# Side-chain replacements in a nanobody directed at a RelE/ParE family toxin

The target is a RelE/ParE family toxin from a type II toxin-antitoxin system of Raoultibacter. Its site is a largely helical surface near the N-terminus, and the binder is a nanobody (VHH).

Target sequence: MTVVKRTGTFNENVLAKVDSIRVLNEIERKIILLETVPSLGANDLPASIQHRFGTNVRRIVCPPFLIIYEYFEDADVVIVYDLIHGRQAY

Starting nanobody sequence: QVQLVESGGGLVQAGDSLRLSCAASGRTFSTYIMGWFRQALGKEREFVAVIFPARNKAYYTDSVKGRFTISRDNAKNTVYLQMNSLKPEDTAVYYCARGSWGVNFGTISSSSYAYWGQGTQVTVSS

The predicted pose of the binder on its target:
């Protein structure tokens, strides 16, 4: 199983920005899925986000948010970088 | 070893308020999520509220939102549930729970909680 790690920024932004228990649980479900499907997210992020996080980042949509992460195939590790509002990405 | 002891339950009339307390024993109370669940006779145990150590962020099931408030006092190792505008539908045994190590979100499932109190009965008459 792929190792999934979360940054402190991600953890703090979830609690600061997510007010719905339903959205909170959806985020957790998606993070759990990355243990088995690390390529789940799409890689269609804009250049401004890639400058911030790198060119190999992926996103998972949990409306109204995006989960920004990277999969490191050689180590079989996912790092979850941040939760951002979809309006801020596009 | 962690022990959780609920208190403050009782019989009240619809519209009344009650405050439940949950005293936690053991170290590191302040670093875990704490939750309240309830179980009405003949029904499945259901999530009521959770409070996170970070920012004391709280979440509630929809049926209690605006009426119930979860809070914590780290100095006393105690979690509270203030229940206002009580309804007969709130009648249940209320359980305090402490999150498992490493659980950050997934808070509505009882499997996310490692330690449970014995419960306190709340009965709301019409």

The site comprises target residue R6 on a strand, a helical stretch (F10, N11, E12, V14, L15, A16), a loop (V18, D19, S20) and a second helical stretch (I21, R22, L24, N25, E28). Numbering runs sequentially along each chain and follows no antibody scheme. All structures and outcomes described here are computed, and none is measured.

In the starting model, binder CDR2 meets the first helix and the loop. F52 rests on target L15, and R55 pairs with target E12. K57 forms a salt bridge with target D19 and hydrogen bonds to the backbone of L15 and V18, while Y59 lies along the loop. Framework residue F47 touches target I21. In CDR3, F105 contacts both helices, and I108 meets target I21 and N25. Each mutant is made from and compared with the template, the best design up to that point.

1. Y59T/N104R makes predicted binding far weaker. In the template, binder Y59 hydrogen bonds to the backbone of target V18 and lies against D19, S20, I21 and L24, whereas binder N104 only grazes target R6 and N11. The mutant cannot be placed reliably on the target, and the effects of the two replacements are not separable.

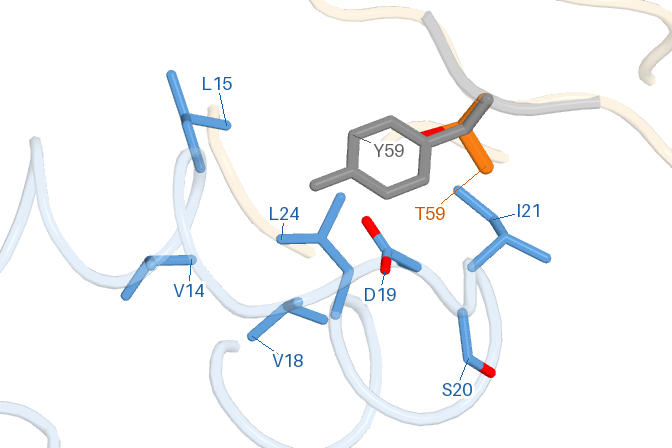
Y59T, with the mutant laid onto the template's pose, shows the old side chain in gray, the new one in orange and target residues including V18, D19 and I21 in blue. In every panel, a dashed line is a polar contact in that particular model; only those that persist from model to model count as bonds in the text.

2. T107I leaves predicted binding about unchanged. Binder T107 brushes target I21 and L24, while isoleucine settles against both and against E28, with which it also makes a backbone hydrogen bond. Binder W101 gains target N11 and L15, and binder F105 gains I31. The added contacts bring no evident benefit, and the template is retained.

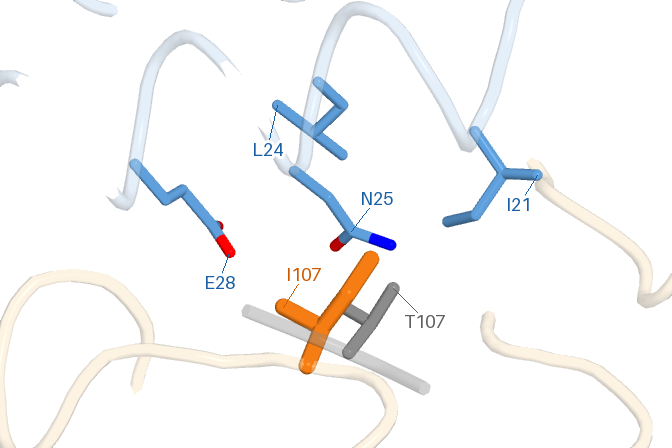
T107I is shown beside target I21, L24, N25 and E28.

3. Y59S/F105I scores far below the template in the prediction. Two aromatic rings are removed together: Y59 from the target loop, and F105 from a patch formed by target R6, F10, V14, L24 and E28. No dependable model of the complex results, and either replacement could contribute.

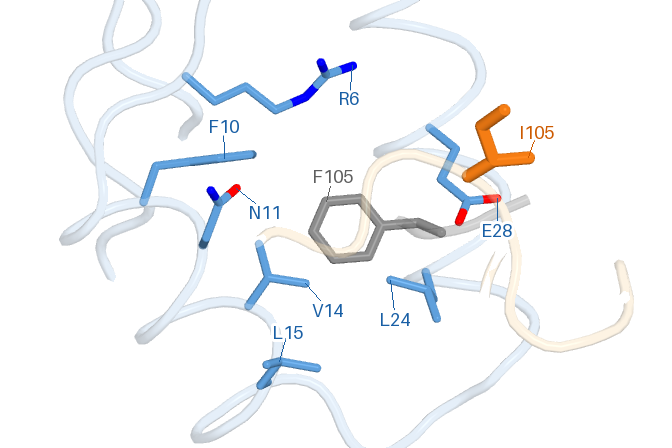
F105I is shown among target residues including R6, F10, V14, L24 and E28.

4. Y59M is expected to reduce affinity sharply. Losing the tyrosine is by itself enough to leave the binding orientation uncertain. Methionine is hydrophobic but has neither a flat ring nor a hydroxyl, which suggests that the target loop needs more than nonpolar bulk.

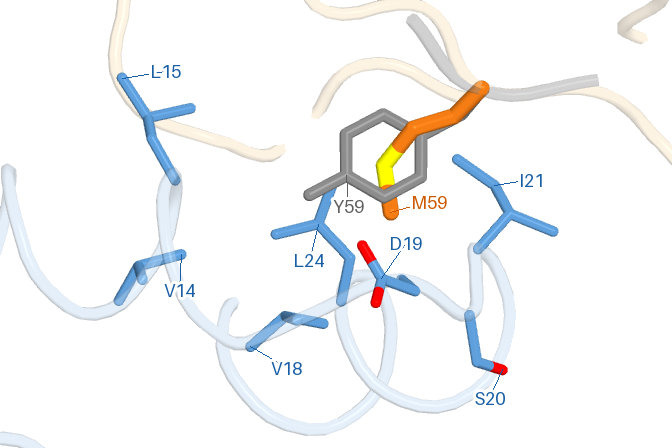
Y59M is shown with target V14, L15, V18 through I21, and L24.

5. Y59S/N104D comes out far behind in the prediction. Aspartate could in principle complement nearby target R6, but there is no trustworthy placement in which to look for such a pair. Serine is probably too short to reach the backbone of target V18, and the loss of Y59 may mask any effect at binder position 104.

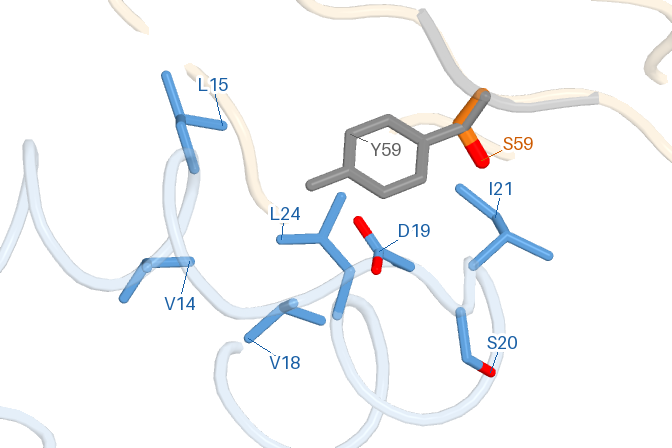
Y59S is overlaid on the template's pose near target V18, D19, S20 and I21.

6. W101P/T107V improves predicted binding and becomes the template. Neither tryptophan nor proline at binder position 101 holds a steady target contact, and V107 touches target I21 and L24 as lightly as threonine does. Binder F105 loses its contact with target R6. These contacts do not explain the gain. Proline may restrain CDR3 and valine may suit its nonpolar neighbours, but neither can be credited alone.

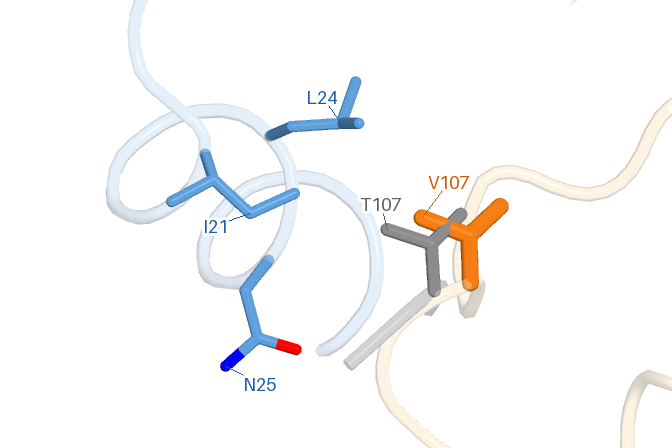
T107V is shown next to target I21, L24 and N25.

7. With F52Y, predicted binding is weaker. In the current template, binder F52 rests on target L15 and L24, and tyrosine keeps only L15. Binder F105 also exchanges target L15 for F10. A hydroxyl is plausibly a poor match for this leucine surface.

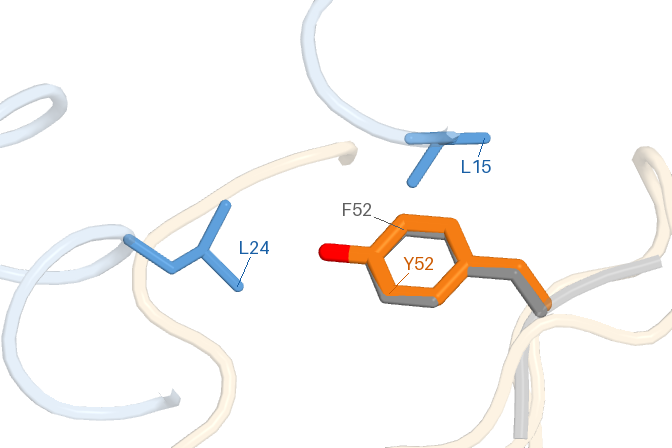
F52Y is shown with target L15 and L24.

8. F52L greatly reduces predicted binding. Leucine likewise retains target L15 and loses L24, while binder F105 gives up L15 and picks up R6 and F10. Taken with F52Y, this suggests that the position needs both the reach of a ring and a wholly nonpolar tip.

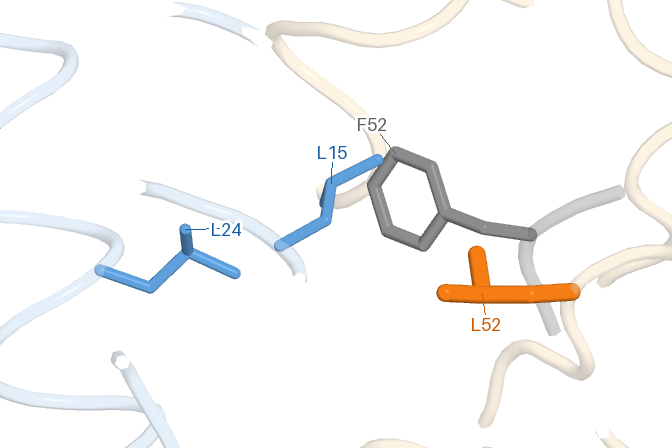
F52L is shown against target L15 and L24.

9. F105R comes out about level in the prediction and is not carried forward. The phenylalanine contacts target N11, V14, L15, L24 and E28, whereas arginine forms a salt bridge with target E35, outside that patch. Binder V107 adds a backbone hydrogen bond to target E28. The new polar interactions may offset the lost packing in a different arrangement of the complex.

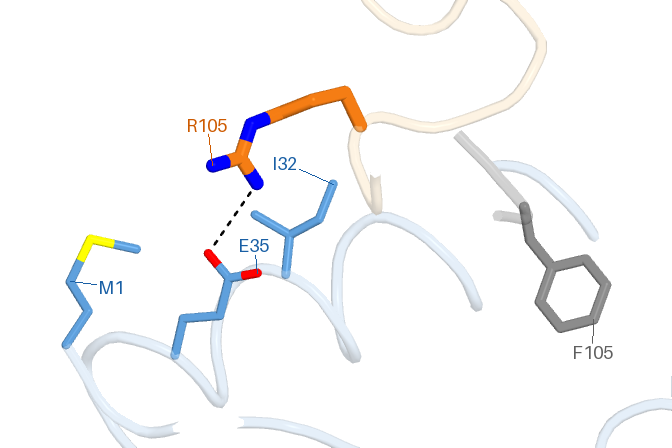
F105R is shown near target M1, I32 and E35, with the template laid onto the mutant's pose.

10. I108L is expected to enhance affinity, and it joins W101P/T107V in the template. Both isomers lie against target I21 and N25, so the contact partners do not account for the difference. Leucine branches farther from the backbone and may fit the helix surface more comfortably.

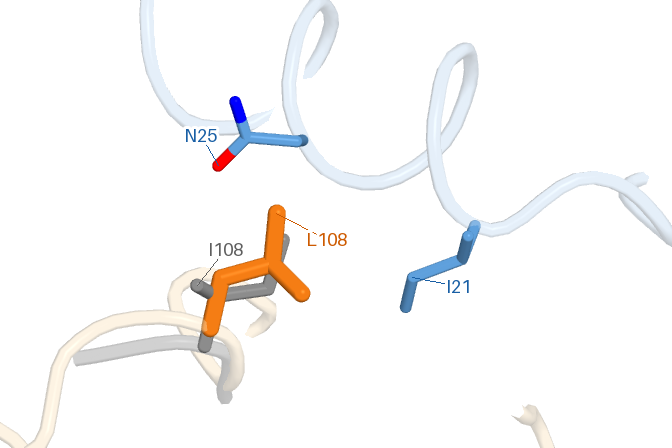
I108L is shown beside target I21 and N25.

11. For F105V, predicted binding is much weaker. Binder F105 here covers target V14, L15, L24 and E28 and makes a backbone hydrogen bond to E28. Valine keeps only the packing against E28, and binder V103 loses target N11. This short side chain apparently can neither span the patch as phenylalanine does nor reach another partner as arginine does.

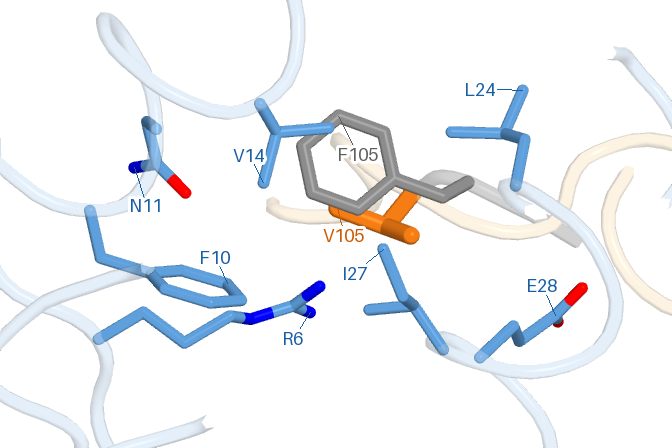
F105V is shown among target residues including N11, V14, L24 and E28.

12. N104G comes out ahead in the prediction and is adopted into the template. Glycine, like asparagine, only skims target R6 and E28, but contact with target N11 passes from binder V103 to F105. The benefit may come from glycine's backbone freedom, which could help the adjacent ring settle.

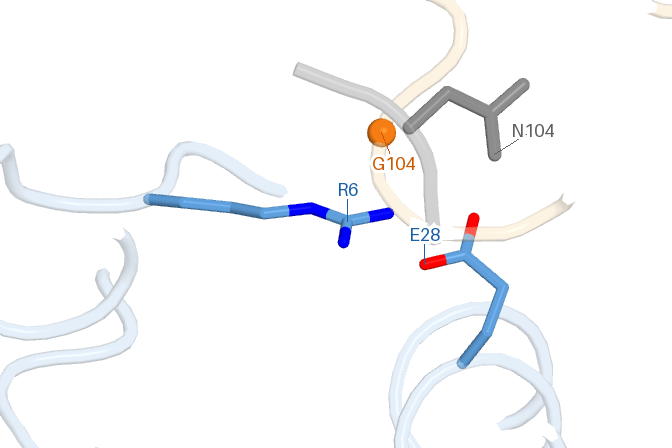
N104G is shown with target R6 and E28.

13. T28N has no appreciable effect on predicted binding and is not kept. This binder position lies in CDR1, and neither side chain makes lasting contact with the target, consistent with the neutral result.

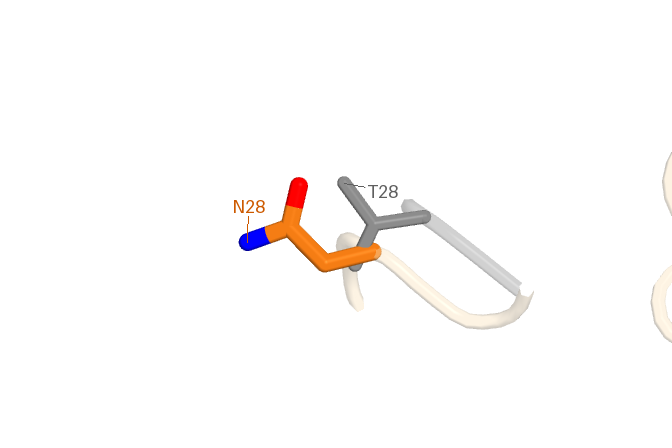
T28N is shown with no target residue close enough to be drawn.

14. K57R/Y59G is expected to reduce affinity severely. In the template, both binder residues hydrogen bond to the backbone of target V18, and K57 also engages L15 and D19. Arginine preserves the charge with a different geometry, while glycine removes the ring altogether. The mutant has no reliable docking arrangement, and because Y59 is lost too, the tolerance for arginine remains unknown.

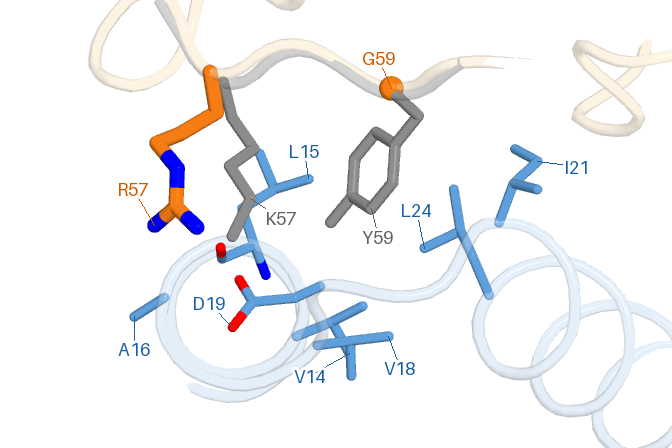
K57R/Y59G is laid onto the template's pose near target L15, V18, D19 and I21.

15. K57L gives far weaker predicted binding. Leucine cannot reproduce the lysine's salt bridge with target D19 or its hydrogen bonds to the backbone of L15 and V18. The complex is no longer modelled with confidence even though binder Y59 is present, which implies that these polar interactions help anchor CDR2.

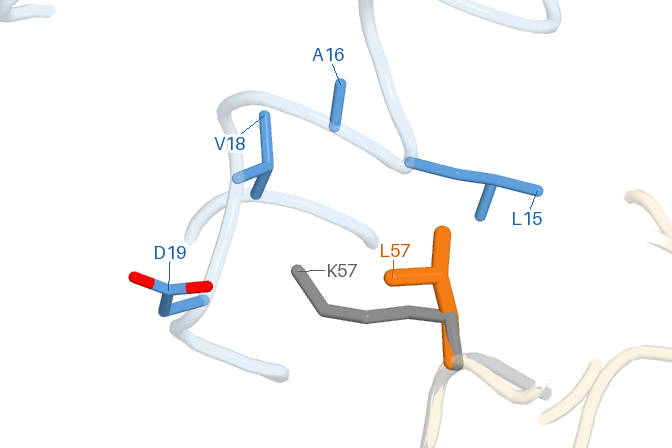
K57L is overlaid on the template's pose beside target L15, A16, V18 and D19.

16. With A54I, predicted binding is essentially unchanged. Isoleucine turns the alanine's marginal contact with target L15 into closer packing. Binder F52, K57, Y59 and F105 already contact that leucine, so further coverage may add little. The template keeps alanine.

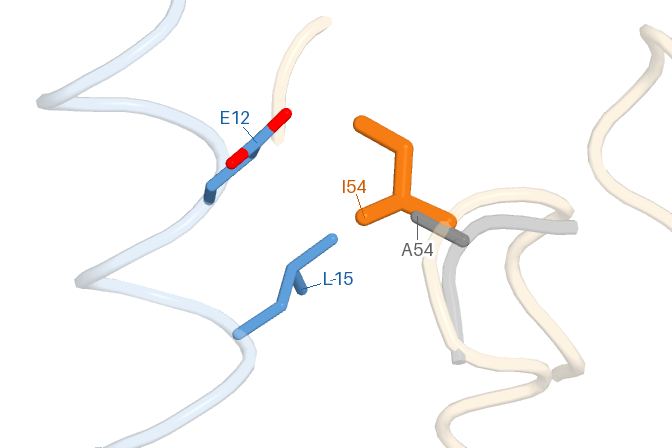
A54I is shown next to target E12 and L15.

17. G104V scores far below the template in predicted binding. Valine makes only glancing contact, with target R6 and N11, but the surrounding interface shifts. Binder F105 trades target N11 for R6 and I27, and binder G106 gains a backbone hydrogen bond to target E28. In CDR2, F52 loses target L24 and Y59 loses target L15. A branched residue here probably reshapes CDR3 at the expense of CDR2 packing.

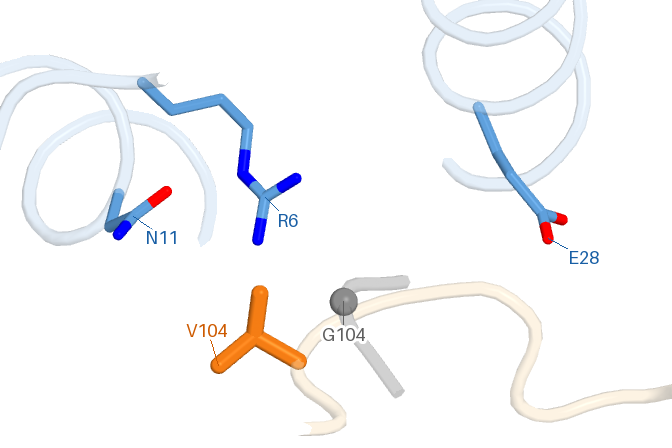
G104V is shown with target R6, N11 and E28.

18. Y59L falls far behind in the prediction. Leucine still touches target D19 and I21, but it loses L15, V18, S20 and L24 along with the hydrogen bond to the V18 backbone. As with methionine, an aliphatic side chain seems unable to supply the tyrosine's combination of broad packing and hydrogen bonding.

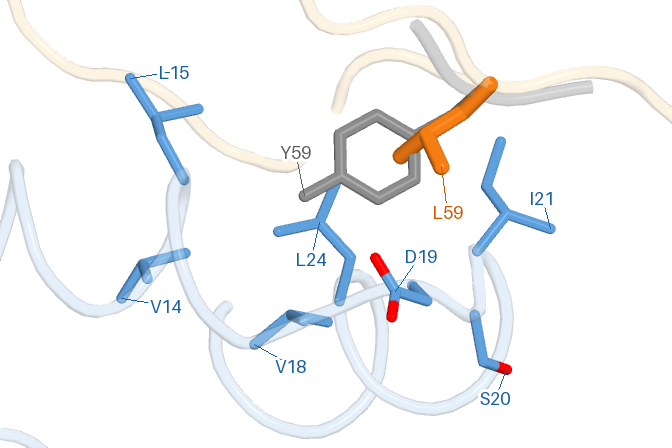
Y59L is shown among target residues including L15, V18, D19, I21 and L24.

19. G99A makes predicted binding stronger and enters the template. Neither residue has a persistent target contact, and the only change noted elsewhere is that binder L108 loses target I21, so the contacts leave the gain unexplained. Alanine may steady the base of CDR3.

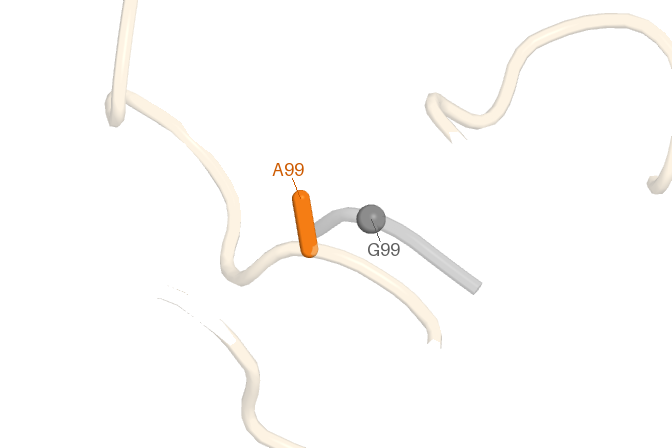
G99A is shown without target residues, as none lies near enough to be drawn.

The best design overall carries G99A/W101P/N104G/T107V/I108L, all in CDR3. Its predicted binding is far stronger than that of the starting nanobody, and its interface is modelled with confidence.

Final nanobody sequence: QVQLVESGGGLVQAGDSLRLSCAASGRTFSTYIMGWFRQALGKEREFVAVIFPARNKAYYTDSVKGRFTISRDNAKNTVYLQMNSLKPEDTAVYYCARASPGVGFGVLSSSSYAYWGQGTQVTVSS

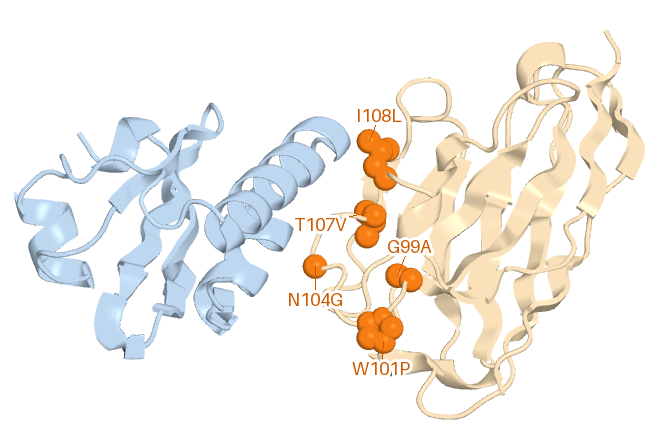
The whole final complex is shown with the target in pale blue, the binder in pale orange and the side chains that differ from the start as orange spheres.

The predictions favor a binder that holds the target loop through CDR2. Tyrosine at binder position 59 combines broad packing with a hydrogen bond to the backbone of target V18, and lysine at 57 engages both the backbone and D19. Phenylalanine at 52 suits target L15 and L24. Binder F47 and R55 keep their contacts with target I21 and E12, respectively, although no mutant tests them.

In CDR3, the predictions favor glycine at 104, leucine at 108 against target N25, and phenylalanine at 105 across the two helices, where arginine does about as well through different contacts. They also favor alanine at 99 and the P101/V107 pair, possibly for loop shape. Extra packing from isoleucine at 54 or 107 brings no computed advantage. The replacements to avoid, by these predictions, are nonaromatic residues at 59, leucine at 57, tyrosine or leucine at 52, and valine at 104 or 105.